Substitutions in an antibody Fv against a Burkholderiales copper-binding protein

The starting design was an antibody Fv, modelled with loops from both its heavy and light chains resting against a copper-binding protein from Burkholderiales. All structures were computed, and every effect on binding was a call made from a model's assessment of the interface, not a measurement.

Target sequence, possibly one domain of the protein: MPSGNQRVVQALAAALASTSFYAVNAVAQEATASGEVRRIDAAAGKITIKHGAIADLELPAMTLVYHIDAALLADIKPGDKVKFTAKRENSQYVITKISK

Starting design: VH: QVQLVQSGAEVKKPGSSVKVSCKASGYIFNKNYLSWVRQAPGQGLEWIGGIIPSVDFTNYNAKFQGRVTITVDKSTTTAYMELSSLRSEDTAVYFCARLATLDNTNGLDVWGQGTTVTVSS VL: DIQMTQSPSSLSASVGDRVTITCKASQSSSDDLAWYQQKPGKAPKFLIYAASNLASGVPDRFSGSGSGTDFTLTISSLQPEDFATYFCQQYDYPSFTFGQGTKLEIK

Predicted starting complex, target first:
Amino acid sequence: MPSGNQRVVQALAAALASTSFYAVNAVAQEATASGEVRRIDAAAGKITIKHGAIADLELPAMTLVYHIDAALLADIKPGDKVKFTAKRENSQYVITKISK
Amino acid sequence: QVQLVQSGAEVKKPGSSVKVSCKASGYIFNKNYLSWVRQAPGQGLEWIGGIIPSVDFTNYNAKFQGRVTITVDKSTTTAYMELSSLRSEDTAVYFCARLATLDNTNGLDVWGQGTTVTVSS
Amino acid sequence: DIQMTQSPSSLSASVGDRVTITCKASQSSSDDLAWYQQKPGKAPKFLIYAASNLASGVPDRFSGSGSGTDFTLTISSLQPEDFATYFCQQYDYPSFTFGQGTKLEIK
């Protein structure tokens, strides 16, 4: 699988405020997928993952940069095969869970 | 049967804009990353940017950021690349190309025929 | 940014020769590397994916190898139709990066 693919994500931060007003703000969809960690930039809160298609996020097989809380990176290193949960938020893709 | 057919040659003046089209057929347009690549006369290949049509996700080479806009019309399965503030060094052949998404085949597997853009100074 | 440097920039060879073209990445990468063939006036043609796998319809005289930083395209017995420029491409994030090309001229 070639991994020299896209990054920079778009995600809607369908903020928690959307639930308080019943506005048209949509709850962001989450999806669980597997992939291989290619790079980590903990200072910027970013992780690059090569993965297959993720149908629920309408992502093709590609290598993509995800935003991630640095606390979730403690035991993750390049080369690791991981299972992760991600959502689209404010034109970005954000990982909310990750494990080996 | 998979094809990318591009719009015809353009001759432009410096400072103007050009919009090149790329009509896709024979595959699921919405779910595949489509890239734009250019080649100046006698030069190598230079990636400009690309788009995932279904989610309207774009990314650009930093060299072109601010001057390029990639869009799609999903109803006609057509992608567009618009380059503004043209200069003579933008003279090139512009290609669209599809990223293959099958396991172990990720590469630009189908290319358009190219669109020559000439910027006369 | 990963930079891709090809060697040689050009070469001349005879029909039947074995030809080797190399591509070096500026930093270690996986086998996510493709090779393309481009003839004058034409779009590039997809030859090799994942460093070593032939794309559909590519003659088996073409082969690819390598991993990490060093990648090789080999033509085992050069044919007249193999006159072209060859490009490697890395698919690693953040962008697609092409080598500068190797022009193969047939004597």

Residues were numbered sequentially along each chain, not by an antibody scheme. The interface had two patches. In the mostly nonpolar one, heavy CDR-H2 set Ile52 against target Pro60 and Met62, Val55 against target Glu58, and Phe57 against target Leu64 and Tyr93. Heavy Ser54 hydrogen-bonded to the backbone of target Glu58, and the backbone of heavy Val55 to target Arg88.

The light chain faced a basic patch on the target's strands. Light Asp32 formed salt bridges with target Arg38 and Lys50, light Asp92 formed one with target Arg39, and light Ser30 hydrogen-bonded to target Arg38. Light Tyr93 lay against target Arg39 and Val65.

Round 1 made light Tyr91Leu in CDR-L3, and predicted binding was about the same. The tyrosine had no steady contact with the target, and the leucine only grazed target Thr63. The pose shifted, bringing light Ser30 against target Arg38 and light Pro94 against target Val65, to no net benefit. The starting design remained the parent sequence, the best so far and the base for the next round.

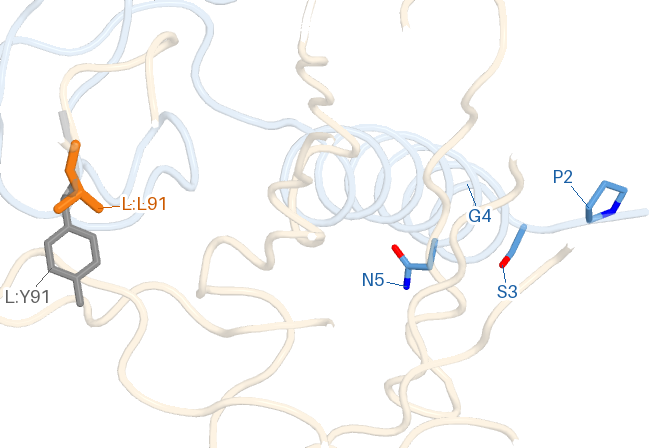
Light Tyr91Leu, with the old side chain in gray, the new one in orange, and target Pro2, Ser3, Gly4 and Asn5 in blue. Dashes in these pictures mark polar contacts in a single prediction; the description keeps to bonds found in a majority of the models.

Round 2 paired heavy Asn104Tyr in CDR-H3 with light Asp32His in CDR-L1, and predicted binding was weaker. The asparagine had made no consistent contact, while the aspartate had bridged target Arg38 and Lys50 with a negative charge that histidine lacks. The variant could not be placed reliably on the target, so contacts could not show which substitution was responsible.

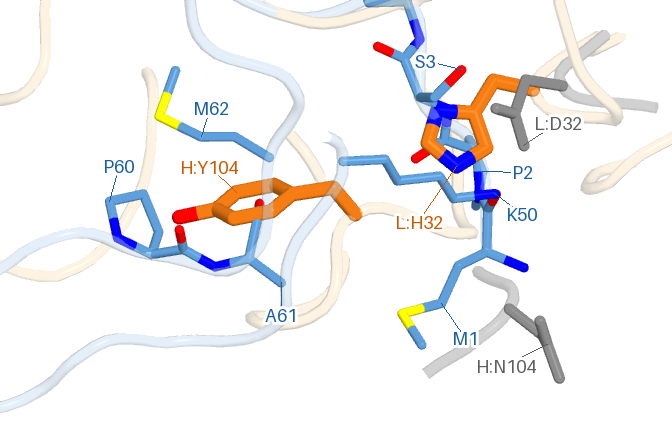
Light Asp32His and heavy Asn104Tyr laid onto the parent's pose, with target residues including Lys50, Pro60, Ala61 and Met62.

In round 3, heavy Leu99Met in CDR-H3 gave stronger predicted binding. The leucine had not steadily reached the target, whereas the methionine packed against target Met62, probably helped by its longer, more flexible side chain. The pose also shifted, with heavy Asn106 gaining a hydrogen bond to the backbone of target Ala61 and light Pro94 meeting target Val65. Heavy Met99 entered the parent sequence.

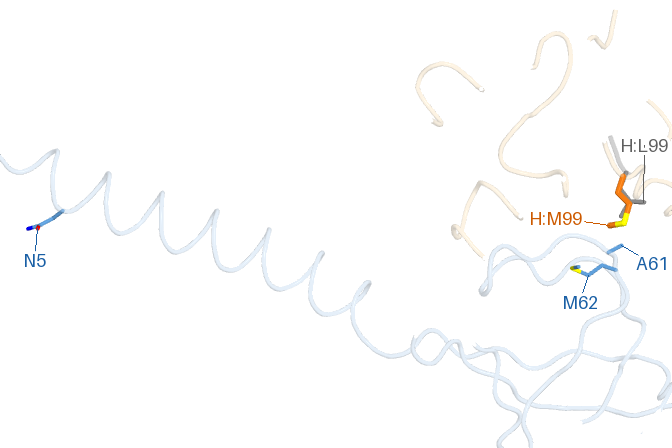
Heavy Leu99Met with target Asn5, Ala61 and Met62.

Round 4 combined heavy Phe57Thr in CDR-H2 and heavy Thr101Ile in CDR-H3. Predicted binding was much weaker. The phenylalanine had covered target Leu64 and Tyr93, while heavy Thr101 had only brushed target Pro60 and Ala61. Removing a large ring from a nonpolar surface was a plausible cost, but no trustworthy pose emerged and this round could not separate the two substitutions.

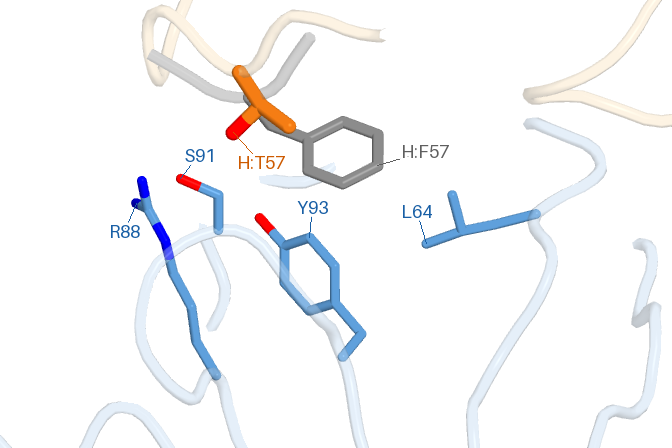
Heavy Phe57Thr with target Leu64, Arg88, Ser91 and Tyr93.

With light Tyr93Asp in CDR-L3, round 5 made predicted binding much stronger. The tyrosine had simply leaned on target Arg39. The aspartate kept that packing and added a salt bridge, suggesting that a complementary charge suited the arginine better than an aromatic ring. Elsewhere, heavy Phe57 gained contact with target Arg88, and light Pro94 with target Thr48 and Thr63. The substitution was carried forward.

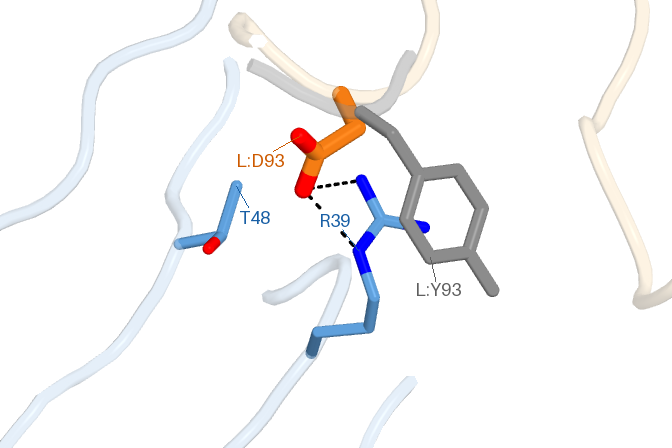
Light Tyr93Asp with target Arg39 and Thr48.

Round 6 changed the neighbouring residue, light Pro94Phe, and predicted binding became much weaker. The compact proline had fitted against target Thr48, Thr63, Leu64 and Val65, of which phenylalanine kept only Leu64. Heavy Tyr33 left target Met62, and hydrogen bonds were lost from heavy Asn106 to target Ala61 and from light Asp92 to target Arg39, although heavy Asn104 reached target Lys50. The bulkier residue probably fitted these strands poorly, and the loop may also have needed proline's rigidity.

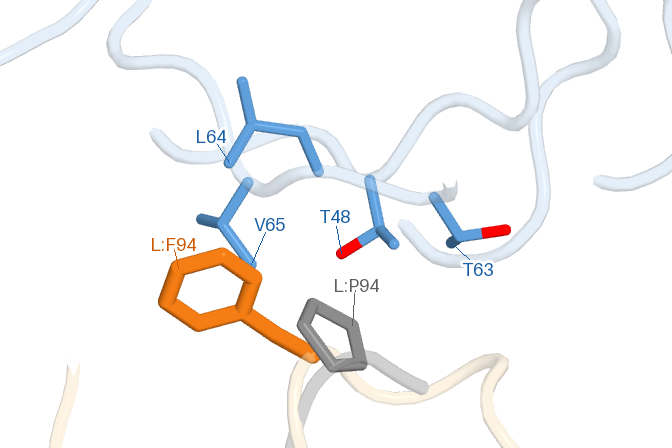
Light Pro94Phe with target Thr48, Thr63, Leu64 and Val65.

Light Asp32Gln and light Asp92Tyr came together in round 7, with much weaker predicted binding. In the parent, light Asp32 had salt bridges to target Arg38 and Lys50, and light Asp92 to target Arg38 and Arg39. Both replacements packed against target Arg38, and each made a hydrogen bond, but the salt bridges were gone. Light Ser30, light Asp93 and heavy Phe57 also lost contacts with target arginines. Taking two negative charges from a basic patch may have been the cost, though tyrosine's bulk could have contributed.

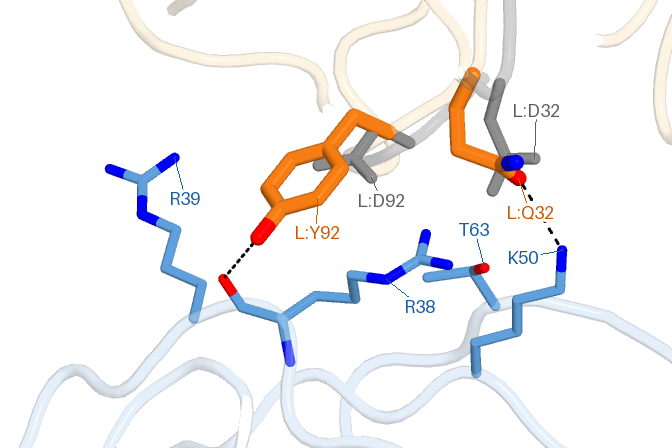
Light Asp92Tyr and Asp32Gln with target Arg38, Arg39, Lys50 and Thr63.

Round 8 placed heavy Asn30Thr and heavy Tyr33Pro in CDR-H1, and predicted binding came out stronger. Neither residue at heavy position 30 held a contact. At heavy position 33, tyrosine against target Met62 gave way to proline against target Pro60, pairing two small nonpolar rings, while light Pro94 lost touch with target Thr48. The proline made the more visible change, but neither substitution was tested alone. Both joined the parent sequence.

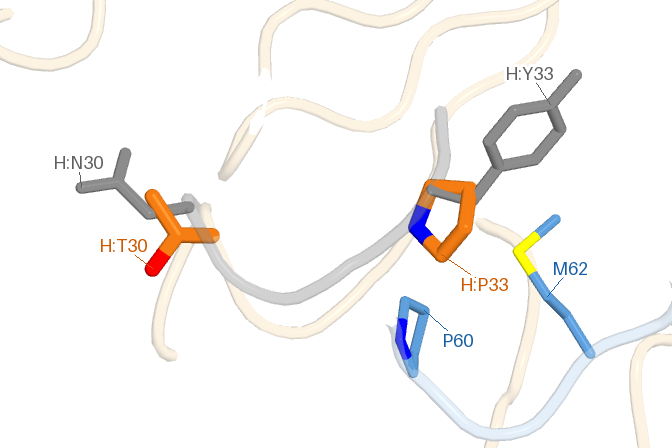
Heavy Tyr33Pro and Asn30Thr with target Pro60 and Met62.

In round 9, heavy Val55Ala with heavy Phe57Leu weakened predicted binding. The alanine kept the backbone hydrogen bond to target Arg88 but packed against target Tyr93 instead of Glu58, which heavy Ser54 now rested on. The leucine reached target Tyr93 alone, where phenylalanine had also spanned Leu64 and Arg88. The smaller pair seemed to cover this surface less well.

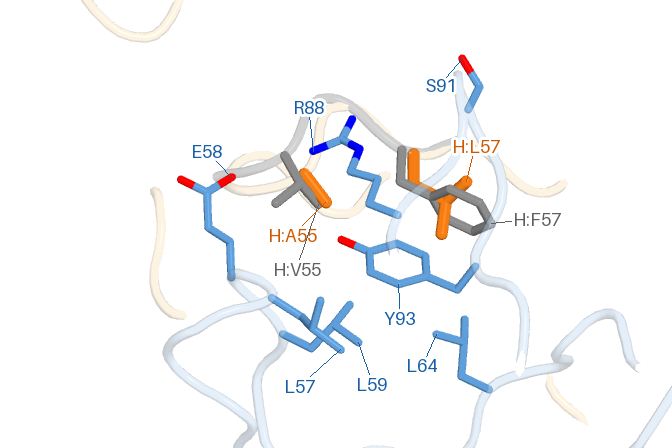
Heavy Val55Ala and Phe57Leu with target residues including Glu58, Leu64, Arg88 and Tyr93.

Round 10 tested light Asp32Ser, which left predicted binding essentially unchanged. The salt bridges to target Arg38 and Lys50 disappeared, leaving faint contact with Lys50, and light Ser30 lost its hydrogen bond to target Arg38. Heavy Asn106 gained packing against target Met62. Either that compensated, or these salt bridges were worth little, as can happen when water competes for charged groups. The parent sequence kept its aspartate.

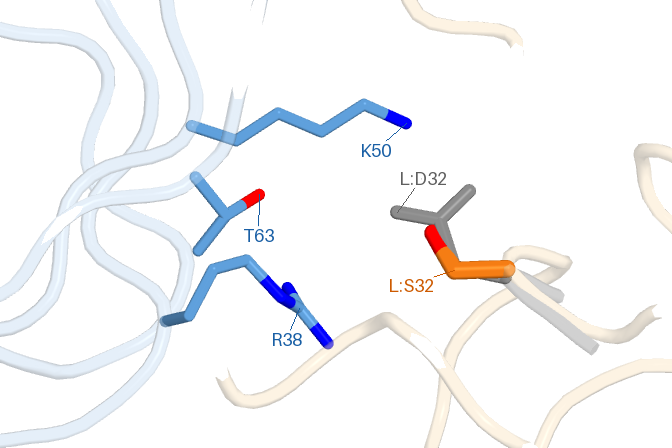
Light Asp32Ser with target Arg38, Lys50 and Thr63.

Heavy Pro33Gln, in round 11, led to weaker predicted binding. Proline had sat against target Pro60, whereas glutamine only skimmed Pro60 and Met62. Heavy CDR-H3 loosened too, as Met99, Thr101 and Asn106 lost their respective contacts with target Met62, Pro60 and Ala61, though light Pro94 regained target Thr48. This single change suggested that the proline helped seat the adjacent loop as well as making its own contact.

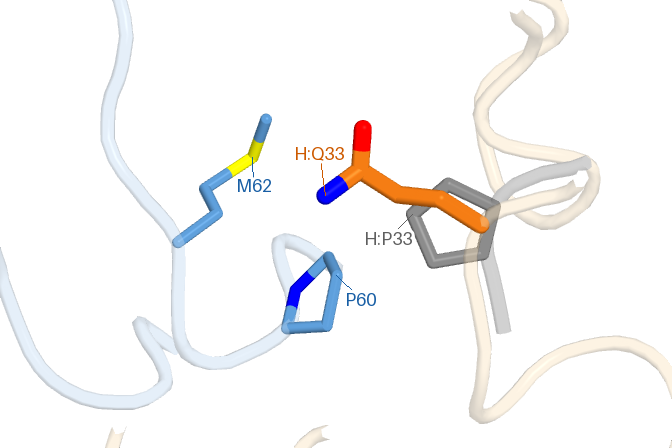
Heavy Pro33Gln with target Pro60 and Met62.

Round 12 joined heavy Asn104Tyr to light Asp93Tyr, and predicted binding was far weaker. Heavy Tyr104 packed against target Lys50, which the asparagine had scarcely reached, and heavy Phe57 gained target Ser91. Light Tyr93, however, held no steady contact, giving up both the packing and the salt bridge with target Arg39. Light Asp92, light Pro94 and heavy Asn106 lost contacts as well. Given round 5, losing the aspartate was the likely main cause, although heavy Tyr104 could have added to it.

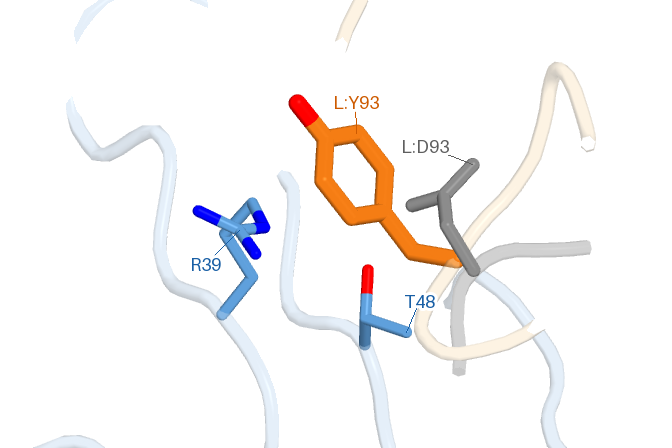
Light Asp93Tyr with target Arg39 and Thr48.

For round 13, heavy Ile52Thr plus heavy Asn106Val, the prediction was weaker binding. The smaller threonine met target Pro60 where isoleucine had met Met62, and valine had no polar side chain to keep the hydrogen bond to the backbone of target Ala61. Heavy Phe57, Met99 and Thr101 each lost packing, while heavy Ser54 gained some on target Glu58. The grip around target Pro60 to Met62 appeared to slacken, through either substitution or both.

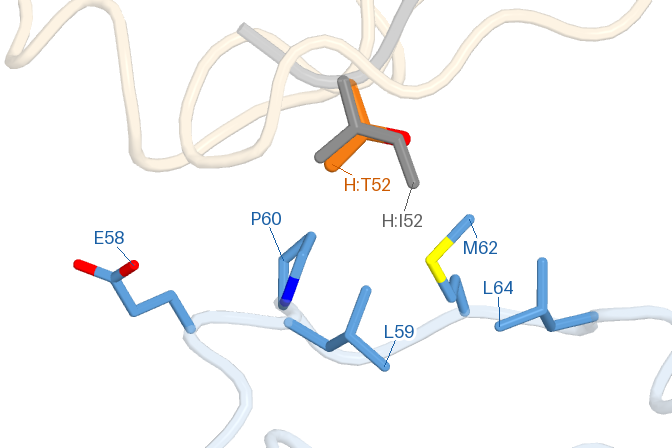
Heavy Ile52Thr with target Glu58, Leu59, Pro60, Met62 and Leu64.

Round 14 took heavy Phe57Thr by itself, and predicted binding weakened. The ring's packing across target Leu64, Arg88 and Tyr93 was exchanged for a hydrogen bond to the backbone of target Ser91. Heavy Val55 settled against target Arg88 and Tyr93 but lost its backbone hydrogen bond, and heavy Pro33 reached target Met62. A small polar residue apparently could not replace broad aromatic contact, in keeping with rounds 4 and 9.

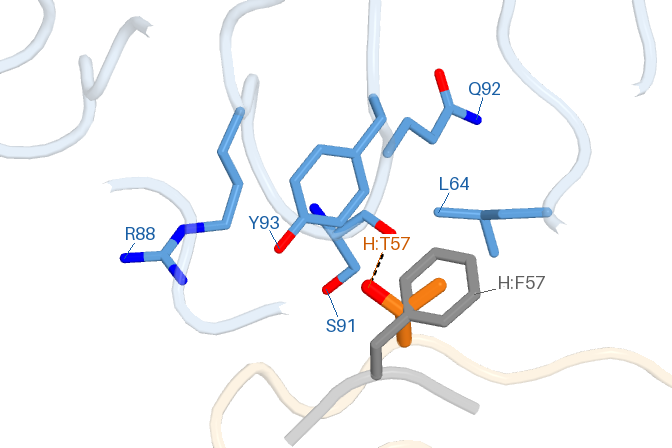
Heavy Phe57Thr with target Leu64, Arg88, Ser91, Gln92 and Tyr93.

After light Asp92Asn in round 15, predicted binding stayed about level. Salt bridges to target Arg38 and Arg39 became a hydrogen bond and packing with Arg39. Nearby, light Asp31 formed a salt bridge with target Arg38, and light Ile2 and Gln27 engaged target Arg39, while light Ser30 and heavy Thr101 and Asn106 lost contacts. Neighbouring residues may have covered for the missing charge. The substitution was not kept.

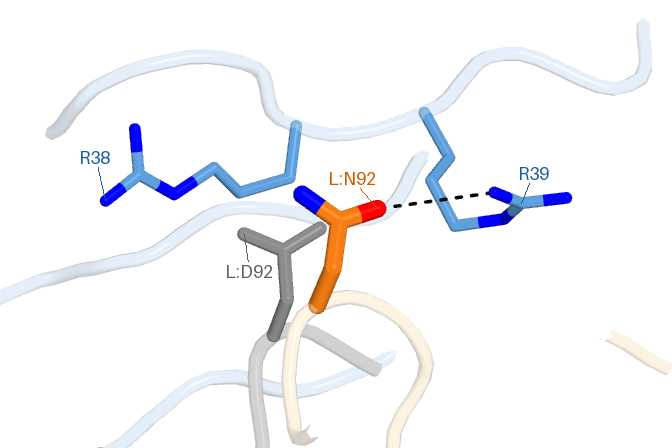
Light Asp92Asn with target Arg38 and Arg39.

Round 16 introduced heavy Val55Thr, with no clear change in predicted binding. Threonine, branched like valine, kept the packing against target Glu58 and the backbone hydrogen bond to target Arg88. Its hydroxyl added a hydrogen bond to target Tyr93, which perhaps only repaid the cost of leaving water. The parent sequence retained valine.

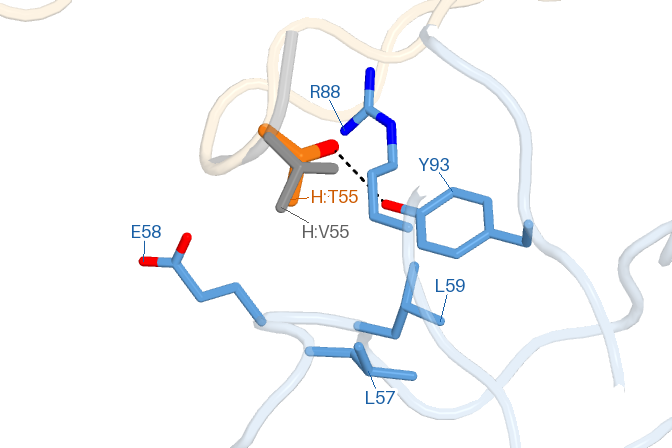
Heavy Val55Thr with target Leu57, Glu58, Leu59, Arg88 and Tyr93.

The best design of the series was the round 8 variant, carrying heavy Asn30Thr, Tyr33Pro and Leu99Met and light Tyr93Asp. Its predicted binding was much stronger than that of the starting design, and its interface was modelled with confidence.

Final design: VH: QVQLVQSGAEVKKPGSSVKVSCKASGYIFTKNPLSWVRQAPGQGLEWIGGIIPSVDFTNYNAKFQGRVTITVDKSTTTAYMELSSLRSEDTAVYFCARMATLDNTNGLDVWGQGTTVTVSS VL: DIQMTQSPSSLSASVGDRVTITCKASQSSSDDLAWYQQKPGKAPKFLIYAASNLASGVPDRFSGSGSGTDFTLTISSLQPEDFATYFCQQYDDPSFTFGQGTKLEIK

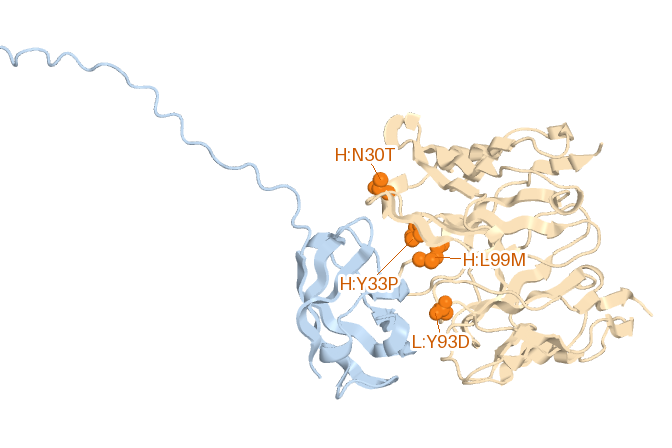
The whole final complex, with the target in pale blue, the binder in pale orange, and side chains that differ from the start as orange spheres.

On the heavy chain, the predictions favored close nonpolar packing around target Pro60 and Met62, supplied by heavy Pro33 and Met99 alongside Ile52 and Thr101, with heavy Asn106 bonding to the target backbone between them. They also favored an aromatic ring at heavy position 57, spanning target Leu64, Arg88 and Tyr93. Heavy position 55 accepted either valine or threonine.

On the light chain, they favored aspartate at position 93 facing target Arg39, followed by a compact proline at 94 against target Thr63 to Val65. Light Asp32 could become serine, or light Asp92 asparagine, at little predicted cost, but replacing both with larger neutral residues was strongly disfavored. The other changes to avoid, by these predictions, were aromatic residues at light 93 or 94, glutamine at heavy 33, and a small side chain at heavy 57.